# Mutating a minibinder against a DUF3467 protein

The target is a bacterial DUF3467 domain-containing protein.

Target sequence: MSTTTYFEENLYPPKYEDGKADKTKSPFTLDVAVSNFFGDSHQVYLRTTDENRKEITLHLTKEQAYSLAEALESAASYIGYDNT

Starting binder sequence: GKPDVDVTPNDNGTVTVTVTFYVLDRRRGRRRPIRVEIEYRGNLRDAFEEVGDELKDAIRRIDPSYVRVWYDVYYDEDRDGWSIDVYPRSRDDQ

Computed backbone of the complex, before any changes:
Amino acid sequence: MSTTTYFEENLYPPKYEDGKADKTKSPFTLDVAVSNFFGDSHQVYLRTTDENRKEITLHLTKEQAYSLAEALESAASYIGYDNT
Amino acid sequence: GKPDVDVTPNDNGTVTVTVTFYVLDRRRGRRRPIRVEIEYRGNLRDAFEEVGDELKDAIRRIDPSYVRVWYDVYYDEDRDGWSIDVYPRSRDDQ
């Protein structure tokens, strides 16, 4: 039984004033994992953890994972400036 | 380089090995974490070998320019426990 996590970040709601991350608010932790914890085969999951340690785990098919990756790449490539 | 290593016994007689390695994503110019967690029953050296194989795959998926990934599983006398070092090699290093 193994889990490999490729992404793990605190994500924040936006500020009204400029749309950037509001780090004064509680974040969600989001990660992307490949794991066989729930069965015999490795599967792709998105996992979220809120400020109360409540975890939601969502299964992605391979097609959904590829589609999400393409969408994220497209969105990031639109921004030509540092949005941190 | 040297990943972060944690070994924790579980109540069911297994051991959870967690290894976190920061790999340089050369395309994006930033370090990205990979964490491998394995629940293992048996020889800890074998658990670290499996972690090494998973890290090899994950590193190359993050940045395919790593044409070879080498790892060394060893007993760390200072920690009194098993550990692993990981050495990604890119095409530019050749």

All structures and effects described here are a model's predictions, unverified by experiment.

## 1. Ile34Lys/Arg61Val

Does the Ile34Lys/Arg61Val variant gain or lose affinity for the target?

Result: It loses predicted affinity. In the starting binder, Ile34 on strand 3 grazes target Thr4 and Thr5, while Arg61 on helix 1 rests against target Tyr6. The variant cannot be placed confidently on the target, and either mutation could be responsible. The starting design remains the parent sequence, on which the next variant is built.

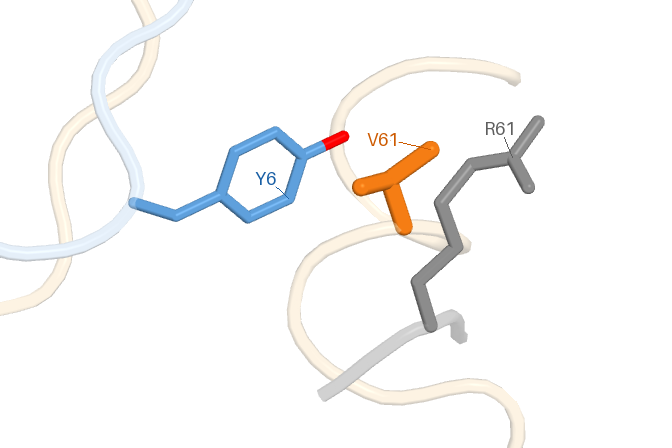
Arg61Val near target Tyr6, with the variant overlaid on the parent's pose (old side chain gray, new one orange, target residues blue). Throughout, dashed lines are the polar contacts of just the one model drawn; the text goes by what most predictions agree on, which may be fewer bonds.

## 2. Arg28Asn/Glu37Trp

Is binding lost with Arg28Asn/Glu37Trp?

Result: Yes, predicted binding declines. Binder Arg28 lies in a loop without lasting target contact, whereas Glu37 on strand 3 forms a backbone hydrogen bond with target Thr3. No reliable complex emerges for the variant. A bulky indole may suit this strand position poorly, but the mutations are not separated. Neither is kept.

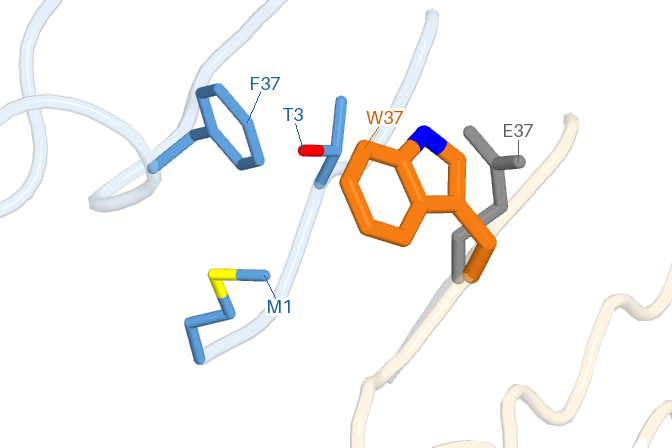
Glu37Trp with target Met1, Thr3 and Phe37.

## 3. Ile38Lys/Arg61Leu

Does Ile38Lys/Arg61Leu leave binding unchanged?

Result: Yes, modelled binding is about the same. On binder strand 3, Lys38 lies against target Ser2 as isoleucine does, and on helix 1, Leu61 takes over arginine's contact with target Tyr6. Lysine and arginine both have long hydrocarbon stems, which may let them trade places with aliphatic residues here. The parent sequence stays.

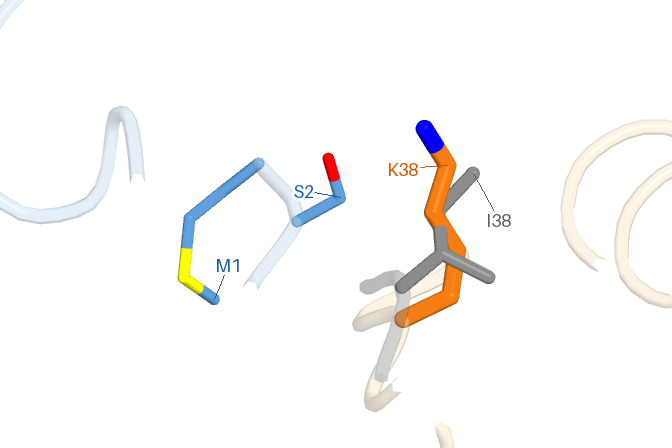
Ile38Lys with target Met1 and Ser2.

## 4. Arg35Trp/Glu54Lys

Does affinity rise or fall with Arg35Trp/Glu54Lys?

Result: Neither; predicted affinity is essentially unchanged. Binder Arg35, on strand 3, forms a salt bridge with target Glu8 but sits near the like-charged target Arg47. Tryptophan gives up both, keeps the backbone bond and packing with target Thr5, and lies against target Phe7 and Glu8.

On binder helix 1, Lys54 only brushes the target, as Glu54 does. Elsewhere, binder Val36 and Arg61 lose their packing with target Thr4 and Tyr6, respectively. Gains and losses may cancel, and the pair is not adopted.

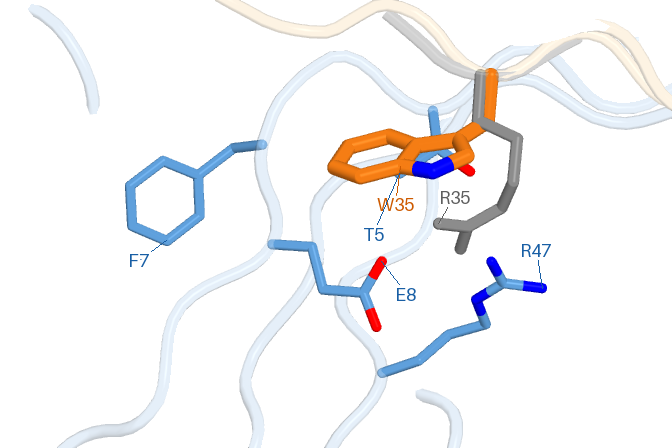
Arg35Trp with target Thr5, Phe7, Glu8 and Arg47.

## 5. Ile62Glu

Is binding lost with Ile62Glu?

Result: Yes, binding is predicted to weaken. Ile62 on binder helix 1 packs against target Tyr6, and with glutamate there the model finds no convincing arrangement of the two chains. A carboxylate is costly to remove from water and probably makes a poor partner for the aromatic ring. Ile62 stays.

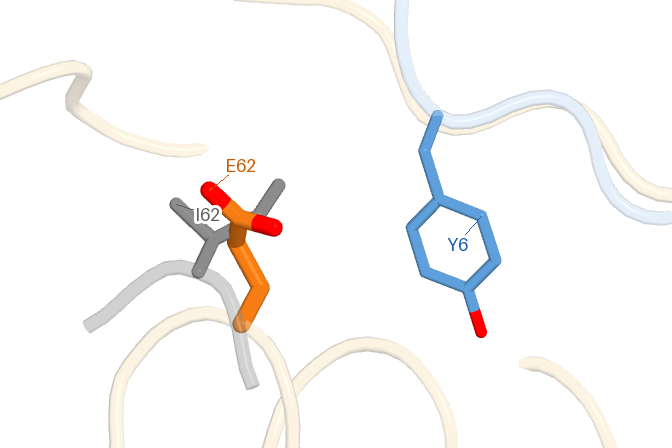
Ile62Glu with target Tyr6.

## 6. Ala58Leu

Does Ala58Leu leave binding unchanged?

Result: No, computed binding goes down. Ala58, also on binder helix 1, meets target Tyr6 with only a methyl group for a side chain. Leucine is hydrophobic too, yet leaves the binder's placement uncertain. The likely inference is that there is too little room for it. The mutation is dropped.

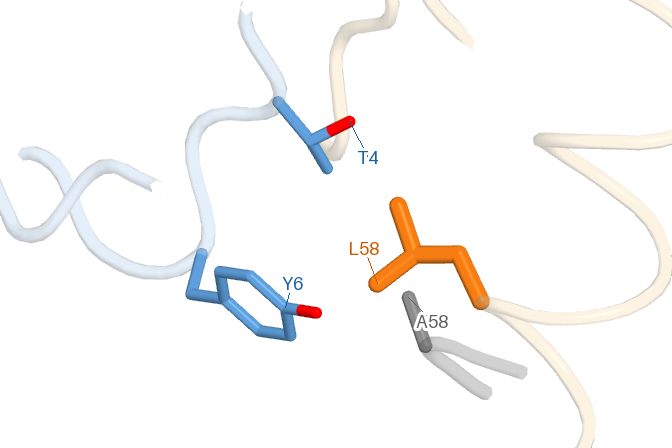
Ala58Leu with target Thr4 and Tyr6.

## 7. Ile62Val

Does the Ile62Val variant gain or lose affinity?

Result: It gains predicted affinity. Binder Val62 packs against target Tyr6 just as isoleucine does, so the contacts alone do not explain the gain. Valine keeps the branched, nonpolar character with one carbon fewer, which may let the ring settle more comfortably against helix 1. Ile62Val enters the parent sequence.

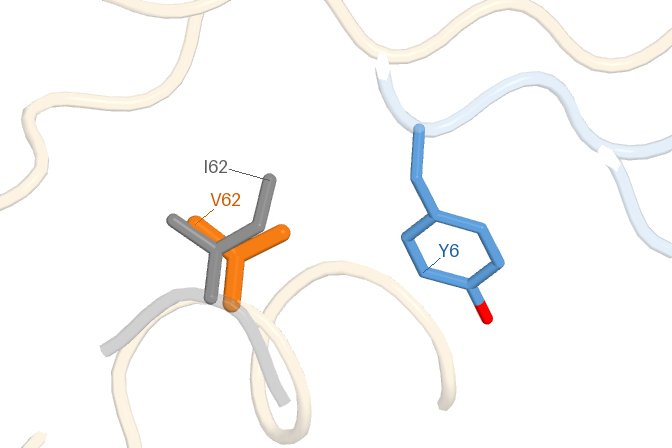
Ile62Val with target Tyr6.

## 8. Ile38Leu/Glu39Gly

Is binding lost with Ile38Leu/Glu39Gly?

Result: No, it is predicted to be preserved. Binder Leu38 maintains the contact with target Ser2. Next along the binder strand, Gly39 loses glutamate's packing against target Met1 but retains the backbone hydrogen bond to it, which needs no side chain. That packing seems dispensable, at least alongside Leu38. The parent sequence is retained.

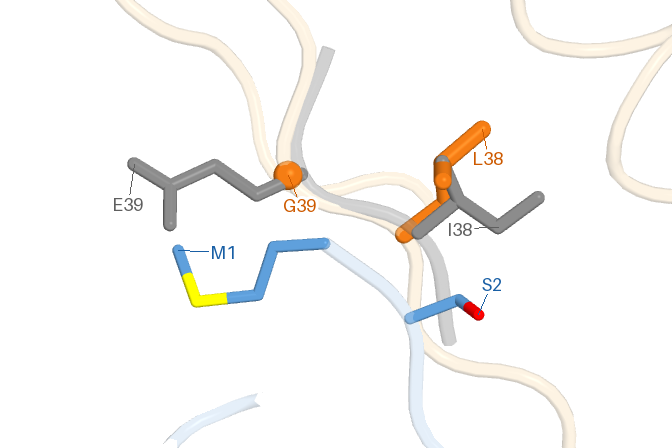
Ile38Leu/Glu39Gly with target Met1 and Ser2.

## 9. Glu37Val

Does Glu37Val leave binding unchanged?

Result: No, predicted binding goes down. The backbone bond from binder position 37 to target Thr3 survives, while binder Arg35 no longer packs against target Thr5 or lies close to target Arg47. These shifts pull in opposite directions and do not clearly explain the loss. Position 37 may prefer a polar side chain, and glutamate stays.

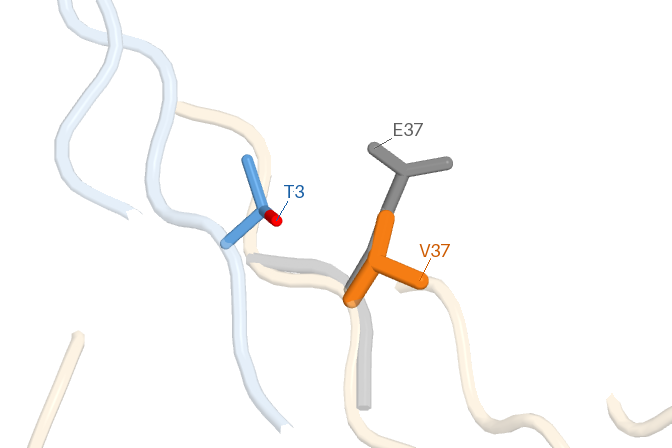
Glu37Val with target Thr3.

## 10. Ile38Val/Ala58Leu

Does Ile38Val/Ala58Leu raise or lower affinity?

Result: It lowers expected affinity. In the parent sequence, Ile38 contacts target Ser2 and Ala58 contacts target Tyr6, but the variant has no dependable bound structure. Ala58Leu has the same effect alone in variant 6, making it the likelier cause, and shortening residue 38 offers no rescue. Both mutations are discarded.

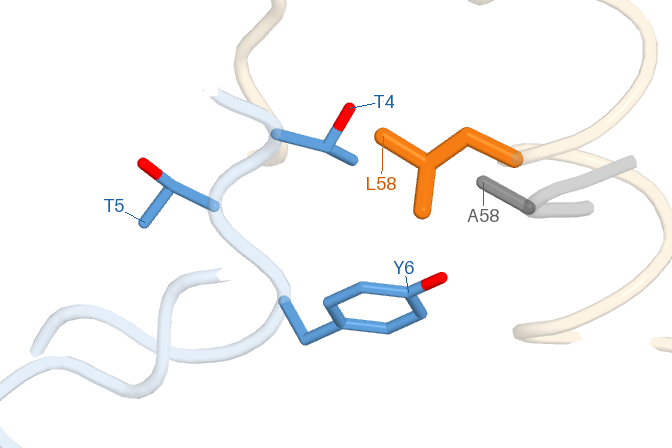
Ala58Leu with target Thr4, Thr5 and Tyr6.

## 11. Pro33Arg/Ile34Leu

Is binding lost with Pro33Arg/Ile34Leu?

Result: No, there is a large predicted gain. On binder strand 3, Pro33 and Ile34 only skim the target between Thr4 and Tyr6. Their replacements both engage it: Arg33 forms a salt bridge with target Glu8, and Leu34 packs against target Tyr6.

Complementary charge, a better-placed hydrophobic branch and the removal of proline from a strand could all contribute, in unknown shares. Both mutations join the parent sequence.

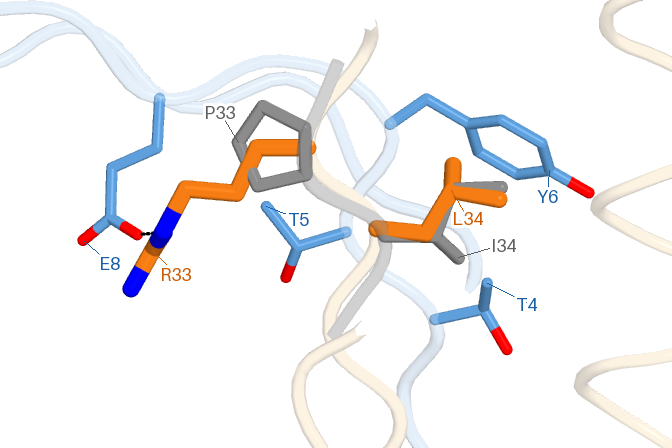
Pro33Arg/Ile34Leu with target Thr4, Thr5, Tyr6 and Glu8.

## 12. Val36Ser/Glu39Lys

Does Val36Ser/Glu39Lys leave binding unchanged?

Result: No, modelled binding falls. On binder strand 3, Ser36 replaces valine's packing against target Thr4 with a hydrogen bond. Lys39 keeps the backbone bond to target Met1 but loses the packing there. Variant 8 tolerates that same loss, so suspicion falls on serine, a smaller and poorer strand former than valine, although the charge reversal could also matter. Neither is kept.

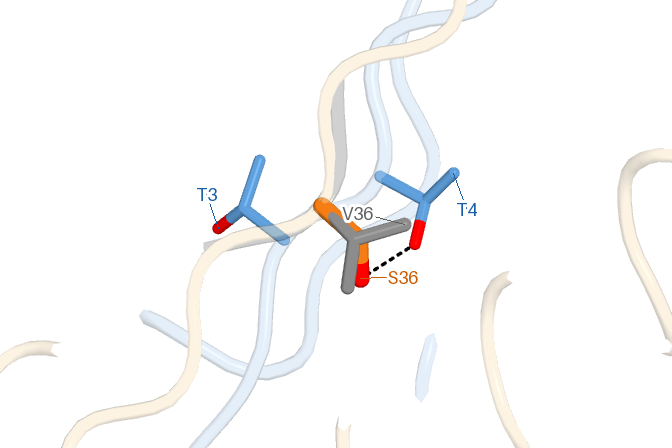
Val36Ser with target Thr3 and Thr4.

## 13. Arg33Thr/Arg35Glu

Does the Arg33Thr/Arg35Glu variant gain or lose affinity?

Result: It loses a great deal of predicted affinity. The binder's salt bridges to target Glu8 disappear. Thr33 merely grazes target Thr5, Tyr6 and Phe7, while Glu35 holds target Thr5 by the backbone bond alone and puts a negative charge near target Glu8. Turning attraction into repulsion plausibly explains the size of the drop. The parent sequence stands.

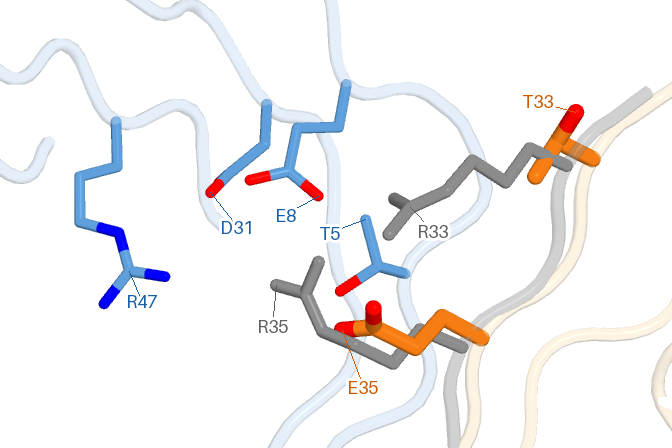
Arg33Thr/Arg35Glu with target Thr5, Glu8, Asp31 and Arg47.

## 14. Arg33Gln/Glu37Thr

Is binding lost with Arg33Gln/Glu37Thr?

Result: No, computed binding holds about level. Binder Gln33 hydrogen-bonds to target Glu8 in place of the salt bridge, so a neutral donor may suffice. Binder Thr37 keeps the backbone bond to target Thr3.

As in variant 9, binder Arg35 loses its packing against target Thr5 and its proximity to target Arg47, this time without a net penalty. Threonine resembles valine in shape but carries a hydroxyl, which fits a preference for polarity at position 37. The pair is not carried forward.

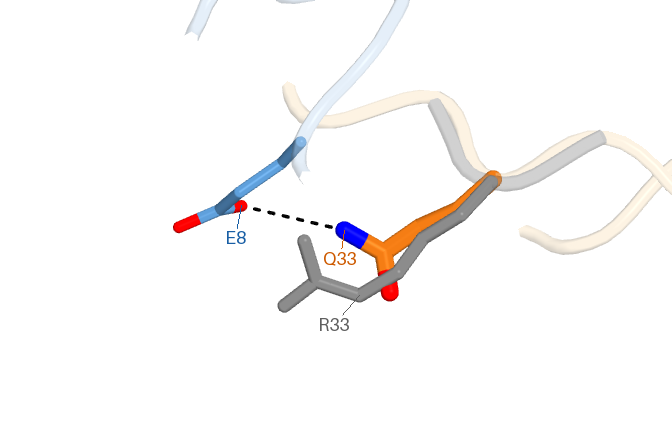
Arg33Gln with target Glu8.

## 15. Arg35Lys/Lys56Ala

Does Arg35Lys/Lys56Ala leave binding unchanged?

Result: No, predicted binding goes up. Binder Lys35 retains the salt bridge with target Glu8 and the backbone bond and packing with target Thr5. It sheds arginine's additional hydrogen bond to Thr5 and its closeness to target Arg47. Position 56 on binder helix 1 has no persistent target contact before or after.

Less repulsion may help, but variants 9 and 14 also lose the Arg47 encounter without benefit, and an indirect effect of Ala56 is possible. Both mutations pass into the parent sequence.

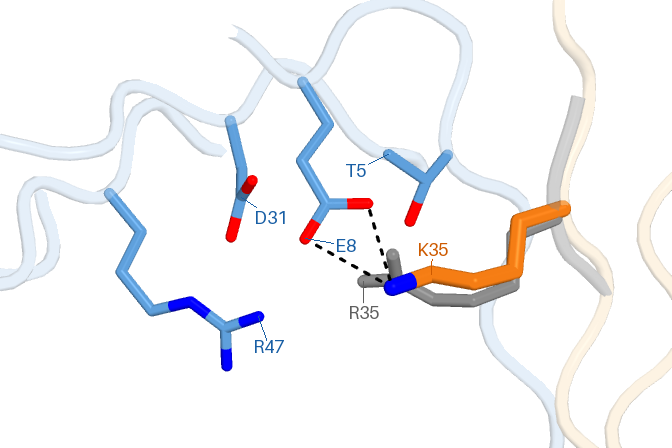
Arg35Lys with target Thr5, Glu8, Asp31 and Arg47.

## 16. Arg28Trp/Glu39Leu

Does affinity rise or fall with Arg28Trp/Glu39Leu?

Result: It is predicted to fall. In the binder loop, Trp28 loses arginine's glancing contact with target Glu73. On strand 3, Leu39 preserves both the backbone bond and the packing with target Met1. Such small contact changes leave the decline unexplained, and neither mutation is kept.

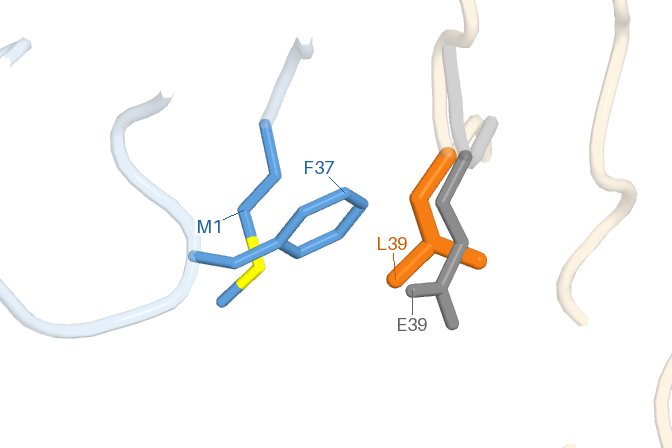
Glu39Leu with target Met1 and Phe37.

## 17. Glu37Asp

Is binding lost with Glu37Asp?

Result: No, it is expected to be preserved. Binder Asp37 makes the same backbone bond to target Thr3 and carries the same charge on a shorter side chain. Together with the valine and threonine variants, this suggests that polarity matters more than reach here. The parent sequence keeps Glu37.

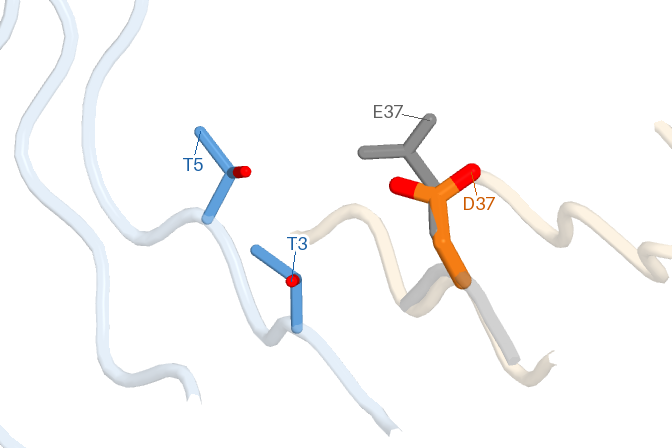
Glu37Asp with target Thr3 and Thr5.

## 18. Leu34Phe/Glu37Pro

Does Leu34Phe/Glu37Pro leave binding unchanged?

Result: No, predicted binding drops sharply, and the model cannot settle on a complex. Proline lacks an amide hydrogen and distorts strands, so it probably disrupts the backbone pairing of binder position 37 with target Thr3. Phenylalanine may also crowd target Tyr6 where binder Leu34 fits. The effects cannot be separated, and both mutations are dropped.

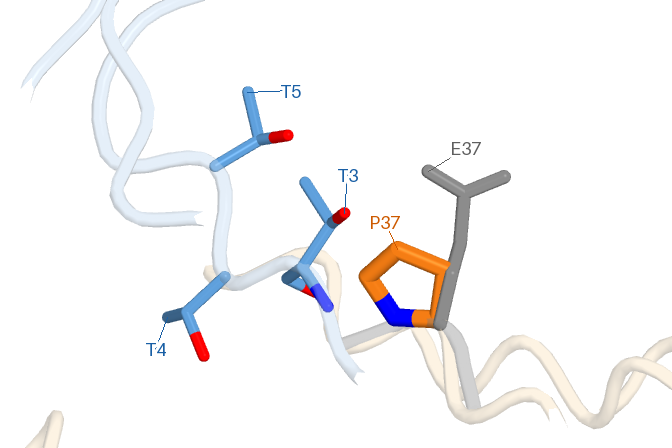
Glu37Pro with target Thr3, Thr4 and Thr5, the variant overlaid on the parent's pose.

## What this target wants from a binder

The best design carries Pro33Arg/Ile34Leu/Arg35Lys/Lys56Ala/Ile62Val. It is predicted to bind far better than the starting design, with a confidently modelled interface.

Final sequence: GKPDVDVTPNDNGTVTVTVTFYVLDRRRGRRRRLKVEIEYRGNLRDAFEEVGDELADAIRRVDPSYVRVWYDVYYDEDRDGWSIDVYPRSRDDQ

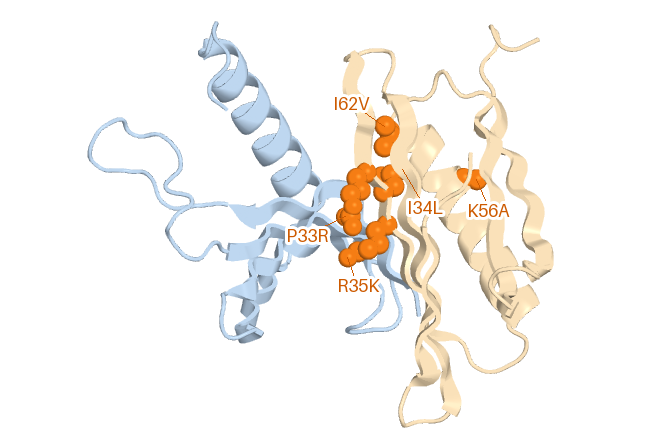
The final complex, with the target pale blue, the binder pale orange and side chains that differ from the start as orange spheres.

The predictions favor a binder strand paired with the target's N-terminal segment, through backbone bonds from binder positions 35, 37 and 39 to target Thr5, Thr3 and Met1. Binder Arg32 adds a hydrogen bond to the backbone of target Tyr6. Along the binder strand, they favor valine at 36 against target Thr4 and a polar residue at 37, while position 38 accepts isoleucine, leucine or lysine beside target Ser2.

Around target Tyr6, they favor nonpolar binder side chains of modest size: Leu34, Ala58 and Val62. Near target Glu8, they favor positive charge from binder Arg33 and Lys35, although glutamine at 33 and tryptophan at 35 are each tolerated in a double mutant.

Single mutations in the binder argue against glutamate at 62, leucine at 58 and valine at 37. Less directly, because the evidence comes from paired mutations, the predictions also disfavor negative charge at 35, serine at 36, and proline or tryptophan at 37.